Designing an antibody against a Pseudacidovorax phage baseplate plug protein

The target is a phage baseplate plug family protein from Pseudacidovorax: MIQTIPLLAIANQKLSVTLNGQDVDLAFRQLTTGLYADISLGGKAIAVGTACLDRVKLVRHKYLGLKGDLYFVDTQGKEDPQHTGLGARWTLVYDLEA

The starting binder is an antibody Fv, made of a VH and a VL chain: VH: QVQLQQSGPELVKPGASVKISCKASGYTFTSYNISWVKQRPGEGPEWIGRIKPGSGATSSTGKFKDKATLTADKSSNTAYIHLSSLTSEDSAVYFCAREDVVDGRTYWGQGTTLTVSS VL: DIQMTQSPASLSASVGEAVTITCRLSENILSFLAWYQQKQGKSPQLLVYRASNLAEGVPSRFSGSGSGTQFSLKINSLQPEDFGTYYCQHLWYPPSTFGGGTKLEIK

Residues are numbered sequentially along each chain. Nothing here has been measured: the structures and the effects on binding all come from a model.

The site combines strands and loops. On the target's strands, Ile2 and Val93 meet VH Val102, Ile2 also meets VL Arg50, and Tyr71 lies against VL Leu30 and Phe32. The target's loop from Thr75 to Lys78 touches both antibody chains, while its Arg55 is held by VL Trp92. Each candidate is made from the best design so far, the template, and compared with it.

What does VL Pro94Phe do in CDR-L3? It is predicted to bind much worse. The proline rests against target Gly77, and with phenylalanine the model cannot place the antibody reliably. A glycine lets its neighbor come very close, so there may be no room for a large ring, and proline may also help shape the antibody loop.

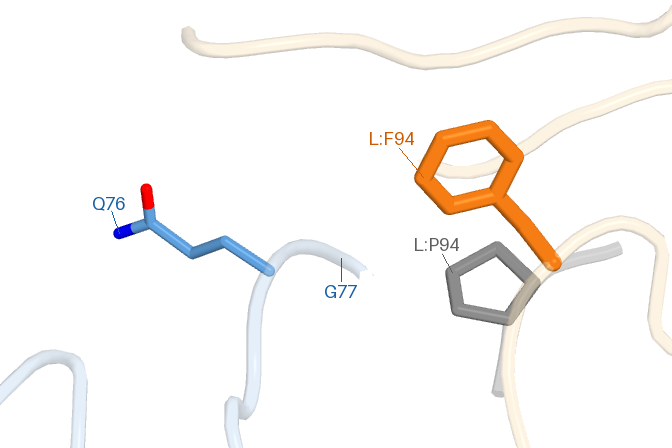
VL Pro94Phe beside target Gln76 and Gly77, with the old side chain gray, the new one orange and the target's residues blue. In every panel, a dashed line is a polar contact in that particular model; the description keeps to bonds found in a majority of the models.

How about VL Tyr93Gln, next door? The mutation is predicted to be deleterious. Tyrosine lies against target Lys78, whereas glutamine contacts target Arg55 instead. Farther off, VH Val102 exchanges target Ile2 for Thr91. The new contacts apparently do not repay the lost ones.

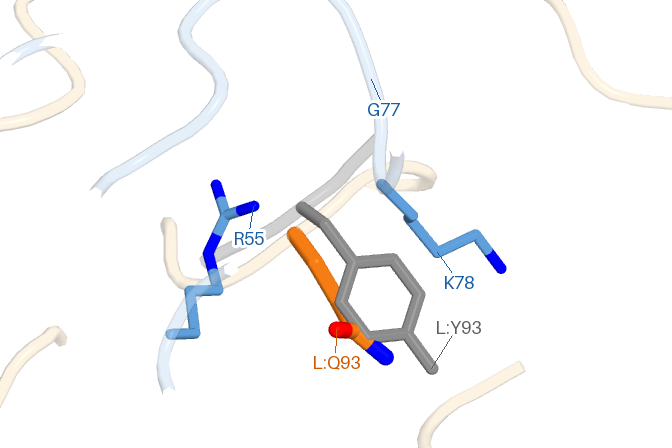
VL Tyr93Gln with target Arg55, Gly77 and Lys78.

What happens with VH Val101Thr in CDR-H3? Predicted binding is much worse. Valine touches target Thr75, and the threonine candidate has no dependable bound structure. The two side chains are nearly the same shape, which suggests that a hydroxyl is poorly accommodated where a methyl group sat.

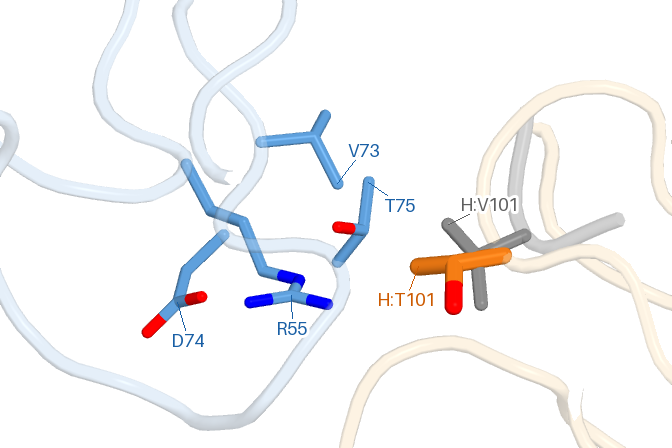
VH Val101Thr with target Arg55, Val73, Asp74 and Thr75.

How does VL Tyr93Arg fare? It is predicted to be strongly deleterious, and the model settles on no clear complex. The tyrosine's partner is target Lys78, with target Arg55 nearby, so another positive charge may be repelled.

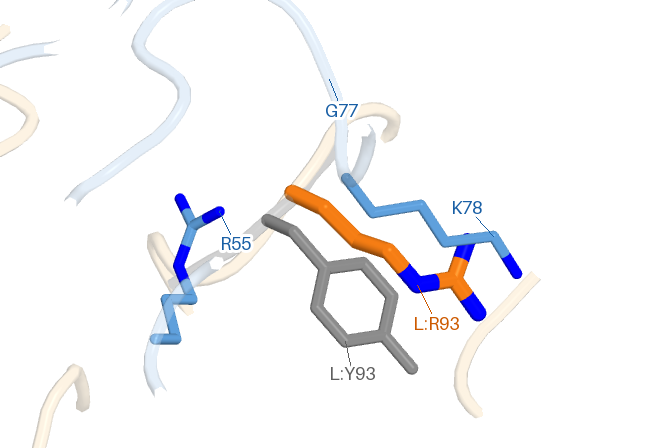
VL Tyr93Arg near target Arg55, Gly77 and Lys78.

And the opposite charge, VL Tyr93Glu? This candidate is predicted to bind worse. Glutamate keeps the contact with target Lys78 and adds Arg55, but forms a salt bridge with neither. VH Val102 also loses target Ile2, and VH Arg50 ends up close to the like charge of target Arg55. These shifts may outweigh any attraction the acid brings.

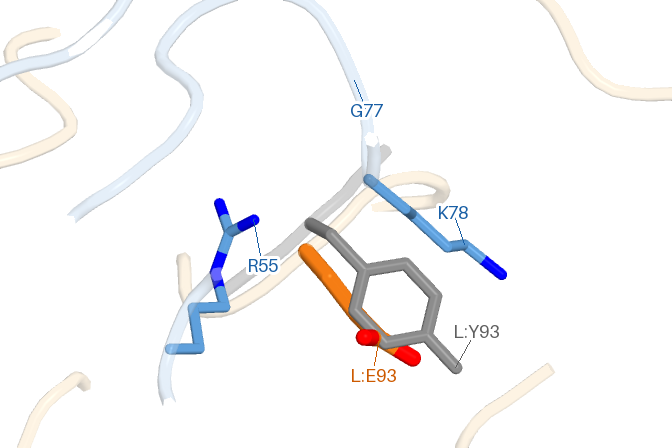
VL Tyr93Glu alongside target Arg55, Gly77 and Lys78.

What is the effect of VH Arg50Tyr in CDR-H2? The model predicts much worse binding. Arginine donates a hydrogen bond to the backbone of target Thr75, and with tyrosine the antibody's placement becomes uncertain. A rigid ring probably cannot reproduce the reach of arginine's flexible, polar tip.

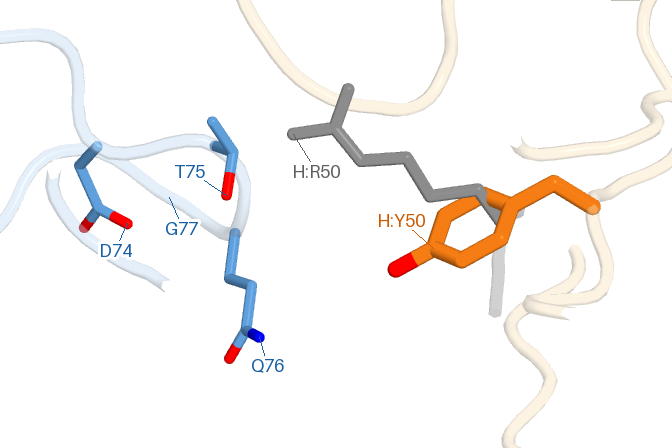
VH Arg50Tyr beside the target stretch from Asp74 to Gly77.

What about VL Leu30Tyr in CDR-L1? It is predicted to be deleterious. Tyrosine keeps leucine's contact with target Tyr71 and also reaches Lys57 and Ala98. Elsewhere, VL Phe32 gains target Ile2, VH Val102 leaves Ile2 for target Val73 and Thr91, and VH Lys52 loses its hydrogen bond to target Thr75. The larger ring may nudge the whole antibody into a poorer fit, even as it touches more.

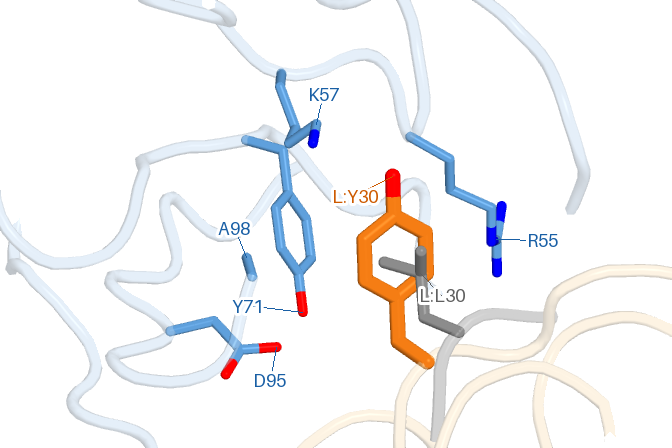
VL Leu30Tyr with target Lys57, Tyr71 and Ala98.

What comes of combining VH Arg50His, VH Val102Asp and VL Tyr93Val? The candidate is predicted to bind much worse. The original residues meet the target's Thr75 backbone, its Ile2 and Val93, and its Lys78, respectively, and without them no reliable complex emerges. Putting a charged aspartate against hydrophobic side chains is probably costly, but the three effects cannot be separated.

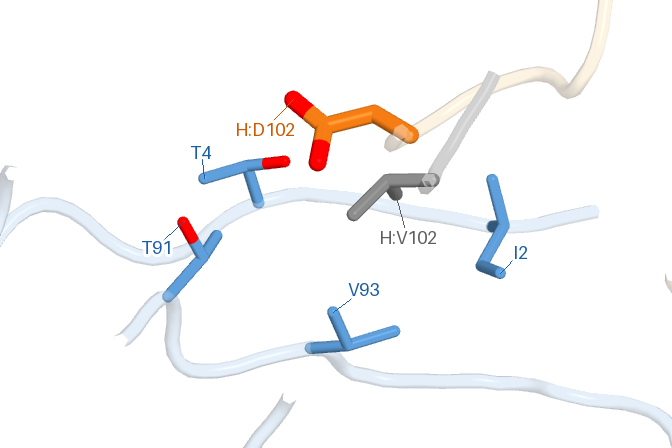
VH Val102Asp, overlaid on the template's bound structure, with target Ile2, Thr4, Thr91 and Val93.

What does VL Ser31Arg do in CDR-L1? It is predicted to bind better. Serine has no consistent contact with the target, while arginine is long enough to reach target Glu97. A positive side chain plausibly suits this acidic spot. This candidate becomes the template.

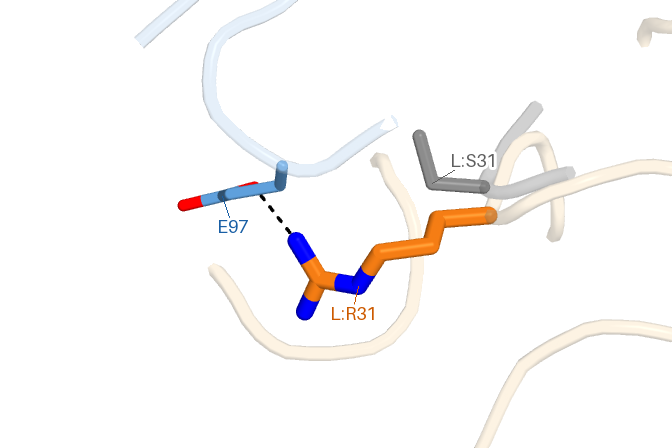
VL Ser31Arg with target Glu97.

How does VL Arg31Met compare? It is predicted to be strongly deleterious. Arginine touches target Glu97, whereas methionine, long but uncharged, leaves the model unsure where the antibody sits. Charge therefore seems to matter more than length. Losing that contact is not a full explanation, though, since the serine version has a defined interface without it.

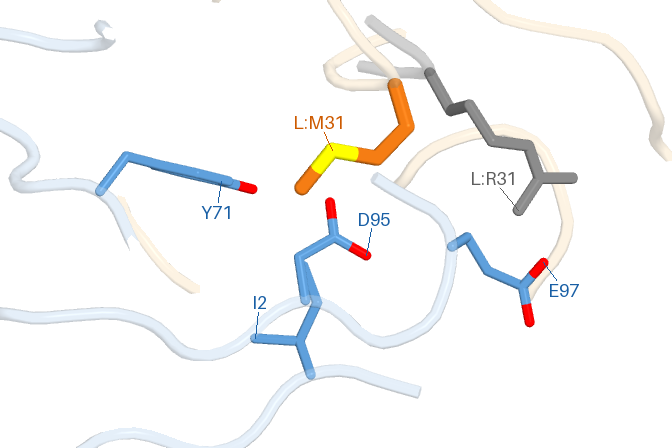
VL Arg31Met with target Ile2, Tyr71, Asp95 and Glu97.

And VL Leu30Phe, one position earlier? This candidate is predicted to bind worse. Like tyrosine, phenylalanine keeps target Tyr71 and adds Lys57 and Ala98. Across the interface, VH Asn33 and Lys52 lose their hydrogen bonds to target Thr75, and VH Val102 loses target Ile2. The similar pattern with both rings suggests that bulk is the trouble, rather than tyrosine's hydroxyl.

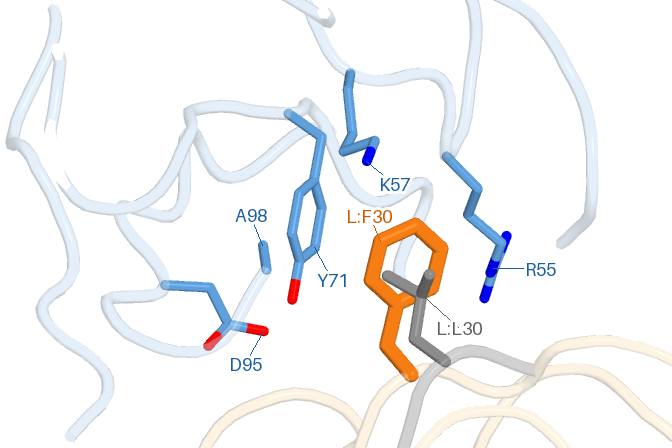
VL Leu30Phe beside target Lys57, Tyr71 and Ala98.

What if VH Arg50Trp, VL Leu30Arg and VL Phe32Leu are made together? Predicted binding is much worse. Tryptophan lies against target Gln76 but lacks arginine's hydrogen bond to the Thr75 backbone. VL Arg30 trades leucine's contact with target Tyr71 for a hydrogen bond to the Arg55 backbone. VL Phe32 touches target Ile2 in this template, while its replacement finds no regular partner, and VH Ala57 also loses target Gln76. The lost packing may well matter, although no single mutation can be blamed.

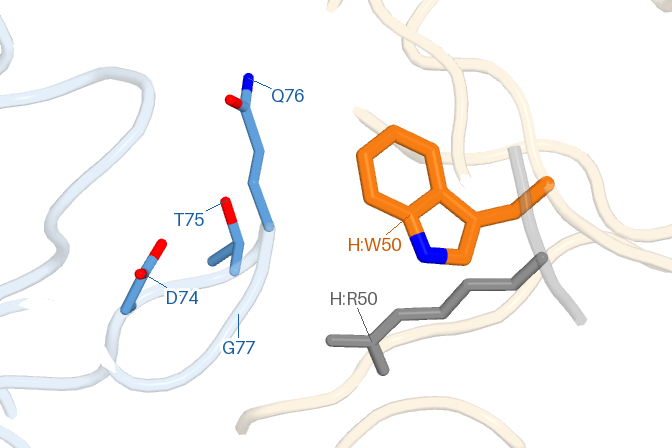
VH Arg50Trp with target Asp74, Thr75, Gln76 and Gly77.

What does VL Tyr93Gln do on the current template? This time it is predicted to be beneficial. Here tyrosine touches both target Arg55 and Lys78, and glutamine keeps both, where earlier it let go of Lys78. A neutral, polar amide may sit comfortably between these basic residues. Still, VH Lys52 loses its hydrogen bond to target Thr75, and the contacts do not clearly explain the gain. The two templates differ only at VL position 31, so one substitution elsewhere can reverse a mutation's predicted effect. The new template carries both VL Arg31 and Gln93.

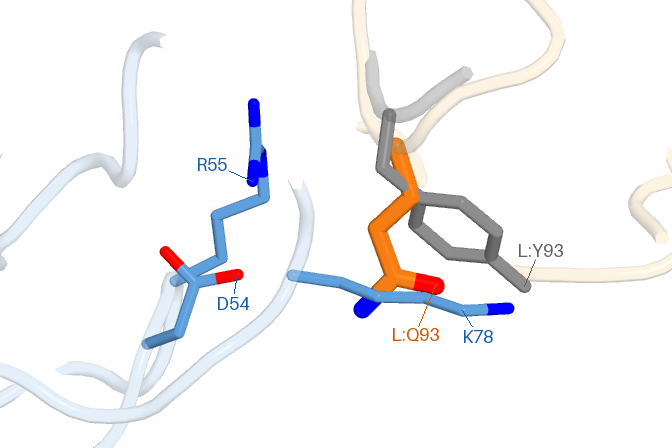
VL Tyr93Gln with target Asp54, Arg55 and Lys78.

How do VH Asp100Asn, VH Val102Ile and VL Leu33Phe fare as a set? The candidate is predicted to bind better. Isoleucine keeps valine's contacts with target Ile2, Thr91 and Val93 and adds Val73, so its extra carbon may fill this largely hydrophobic patch more completely. The other two positions have no lasting target contact before or after. VL Arg50 gains a salt bridge with target Asp95, while VL Phe32 loses target Ile2 and VL Trp92 loses target Tyr71. Removing the charge of VH Asp100 could contribute indirectly, so the credit belongs to the set. All three mutations enter the template.

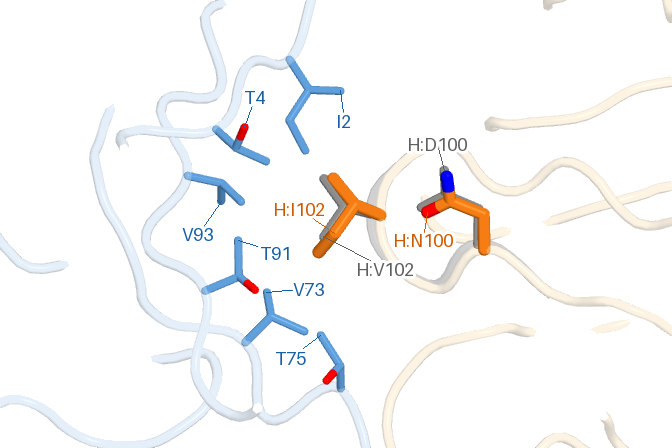
VH Val102Ile and Asp100Asn with target Ile2, Val73, Thr91 and Val93.

What happens with VH Lys52Asn, VL Arg31Thr and VL Arg50Gly? Together they are predicted to be strongly deleterious. Asparagine rests against target Gln76, which lysine only grazes, but two salt bridges disappear. VL Thr31 gives up the one to target Glu97 and merely brushes Ile2 and Asp95, while VL Gly50 loses both the bridge to target Asp95 and the contact with Ile2. VL Phe32 regains target Ile2, but VH Ile102 loses it, and VH Arg50 no longer lies against target Gln76. Leaving the two acids unpaired is a likely cause, though the mutations are not tested separately.

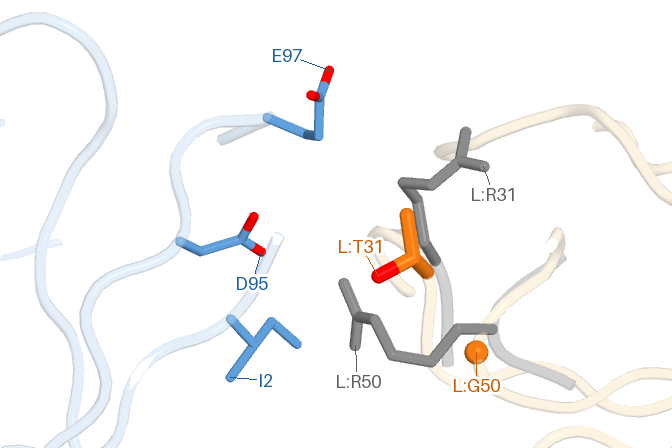
VL Arg31Thr and Arg50Gly with target Ile2, Asp95 and Glu97.

The best design overall carries VH Asp100Asn and Val102Ile with VL Ser31Arg, Leu33Phe and Tyr93Gln. It is predicted to bind much better than the starting antibody, and the model is confident in its interface.

Its sequence is: VH: QVQLQQSGPELVKPGASVKISCKASGYTFTSYNISWVKQRPGEGPEWIGRIKPGSGATSSTGKFKDKATLTADKSSNTAYIHLSSLTSEDSAVYFCARENVIDGRTYWGQGTTLTVSS VL: DIQMTQSPASLSASVGEAVTITCRLSENILRFFAWYQQKQGKSPQLLVYRASNLAEGVPSRFSGSGSGTQFSLKINSLQPEDFGTYYCQHLWQPPSTFGGGTKLEIK

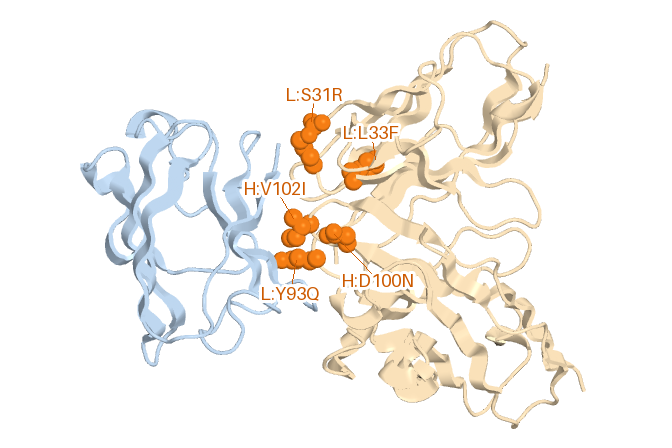
The final complex, with the target pale blue, the antibody pale orange and the side chains that differ from the start as orange spheres.

So what does this target want from a binder? On its strands, the predictions favor hydrophobic side chains of the right size: isoleucine at VH 102 against target Ile2, Val73, Thr91 and Val93, and VL Leu30 and Phe32 against target Tyr71. Nearby, they favor long, positive side chains, with VL Arg31 and Arg50 pairing with target Glu97 and Asp95.

Around target Thr75 and Gln76, they favor hydrogen bonds from VH Asn33, Arg50 and the Ala57 backbone, along with a nonpolar VH Val101. CDR-L3 completes the interface, with VL Trp92 on target Arg55, a compact VL Pro94 on target Gly77 and, once VL Arg31 is present, a neutral VL Gln93 against target Arg55 and Lys78.

The predictions argue against aromatic rings at VL 30, VL 94 and VH 50, a hydroxyl at VH 101, either charge at VL 93, and removing the arginines that face the target's acids.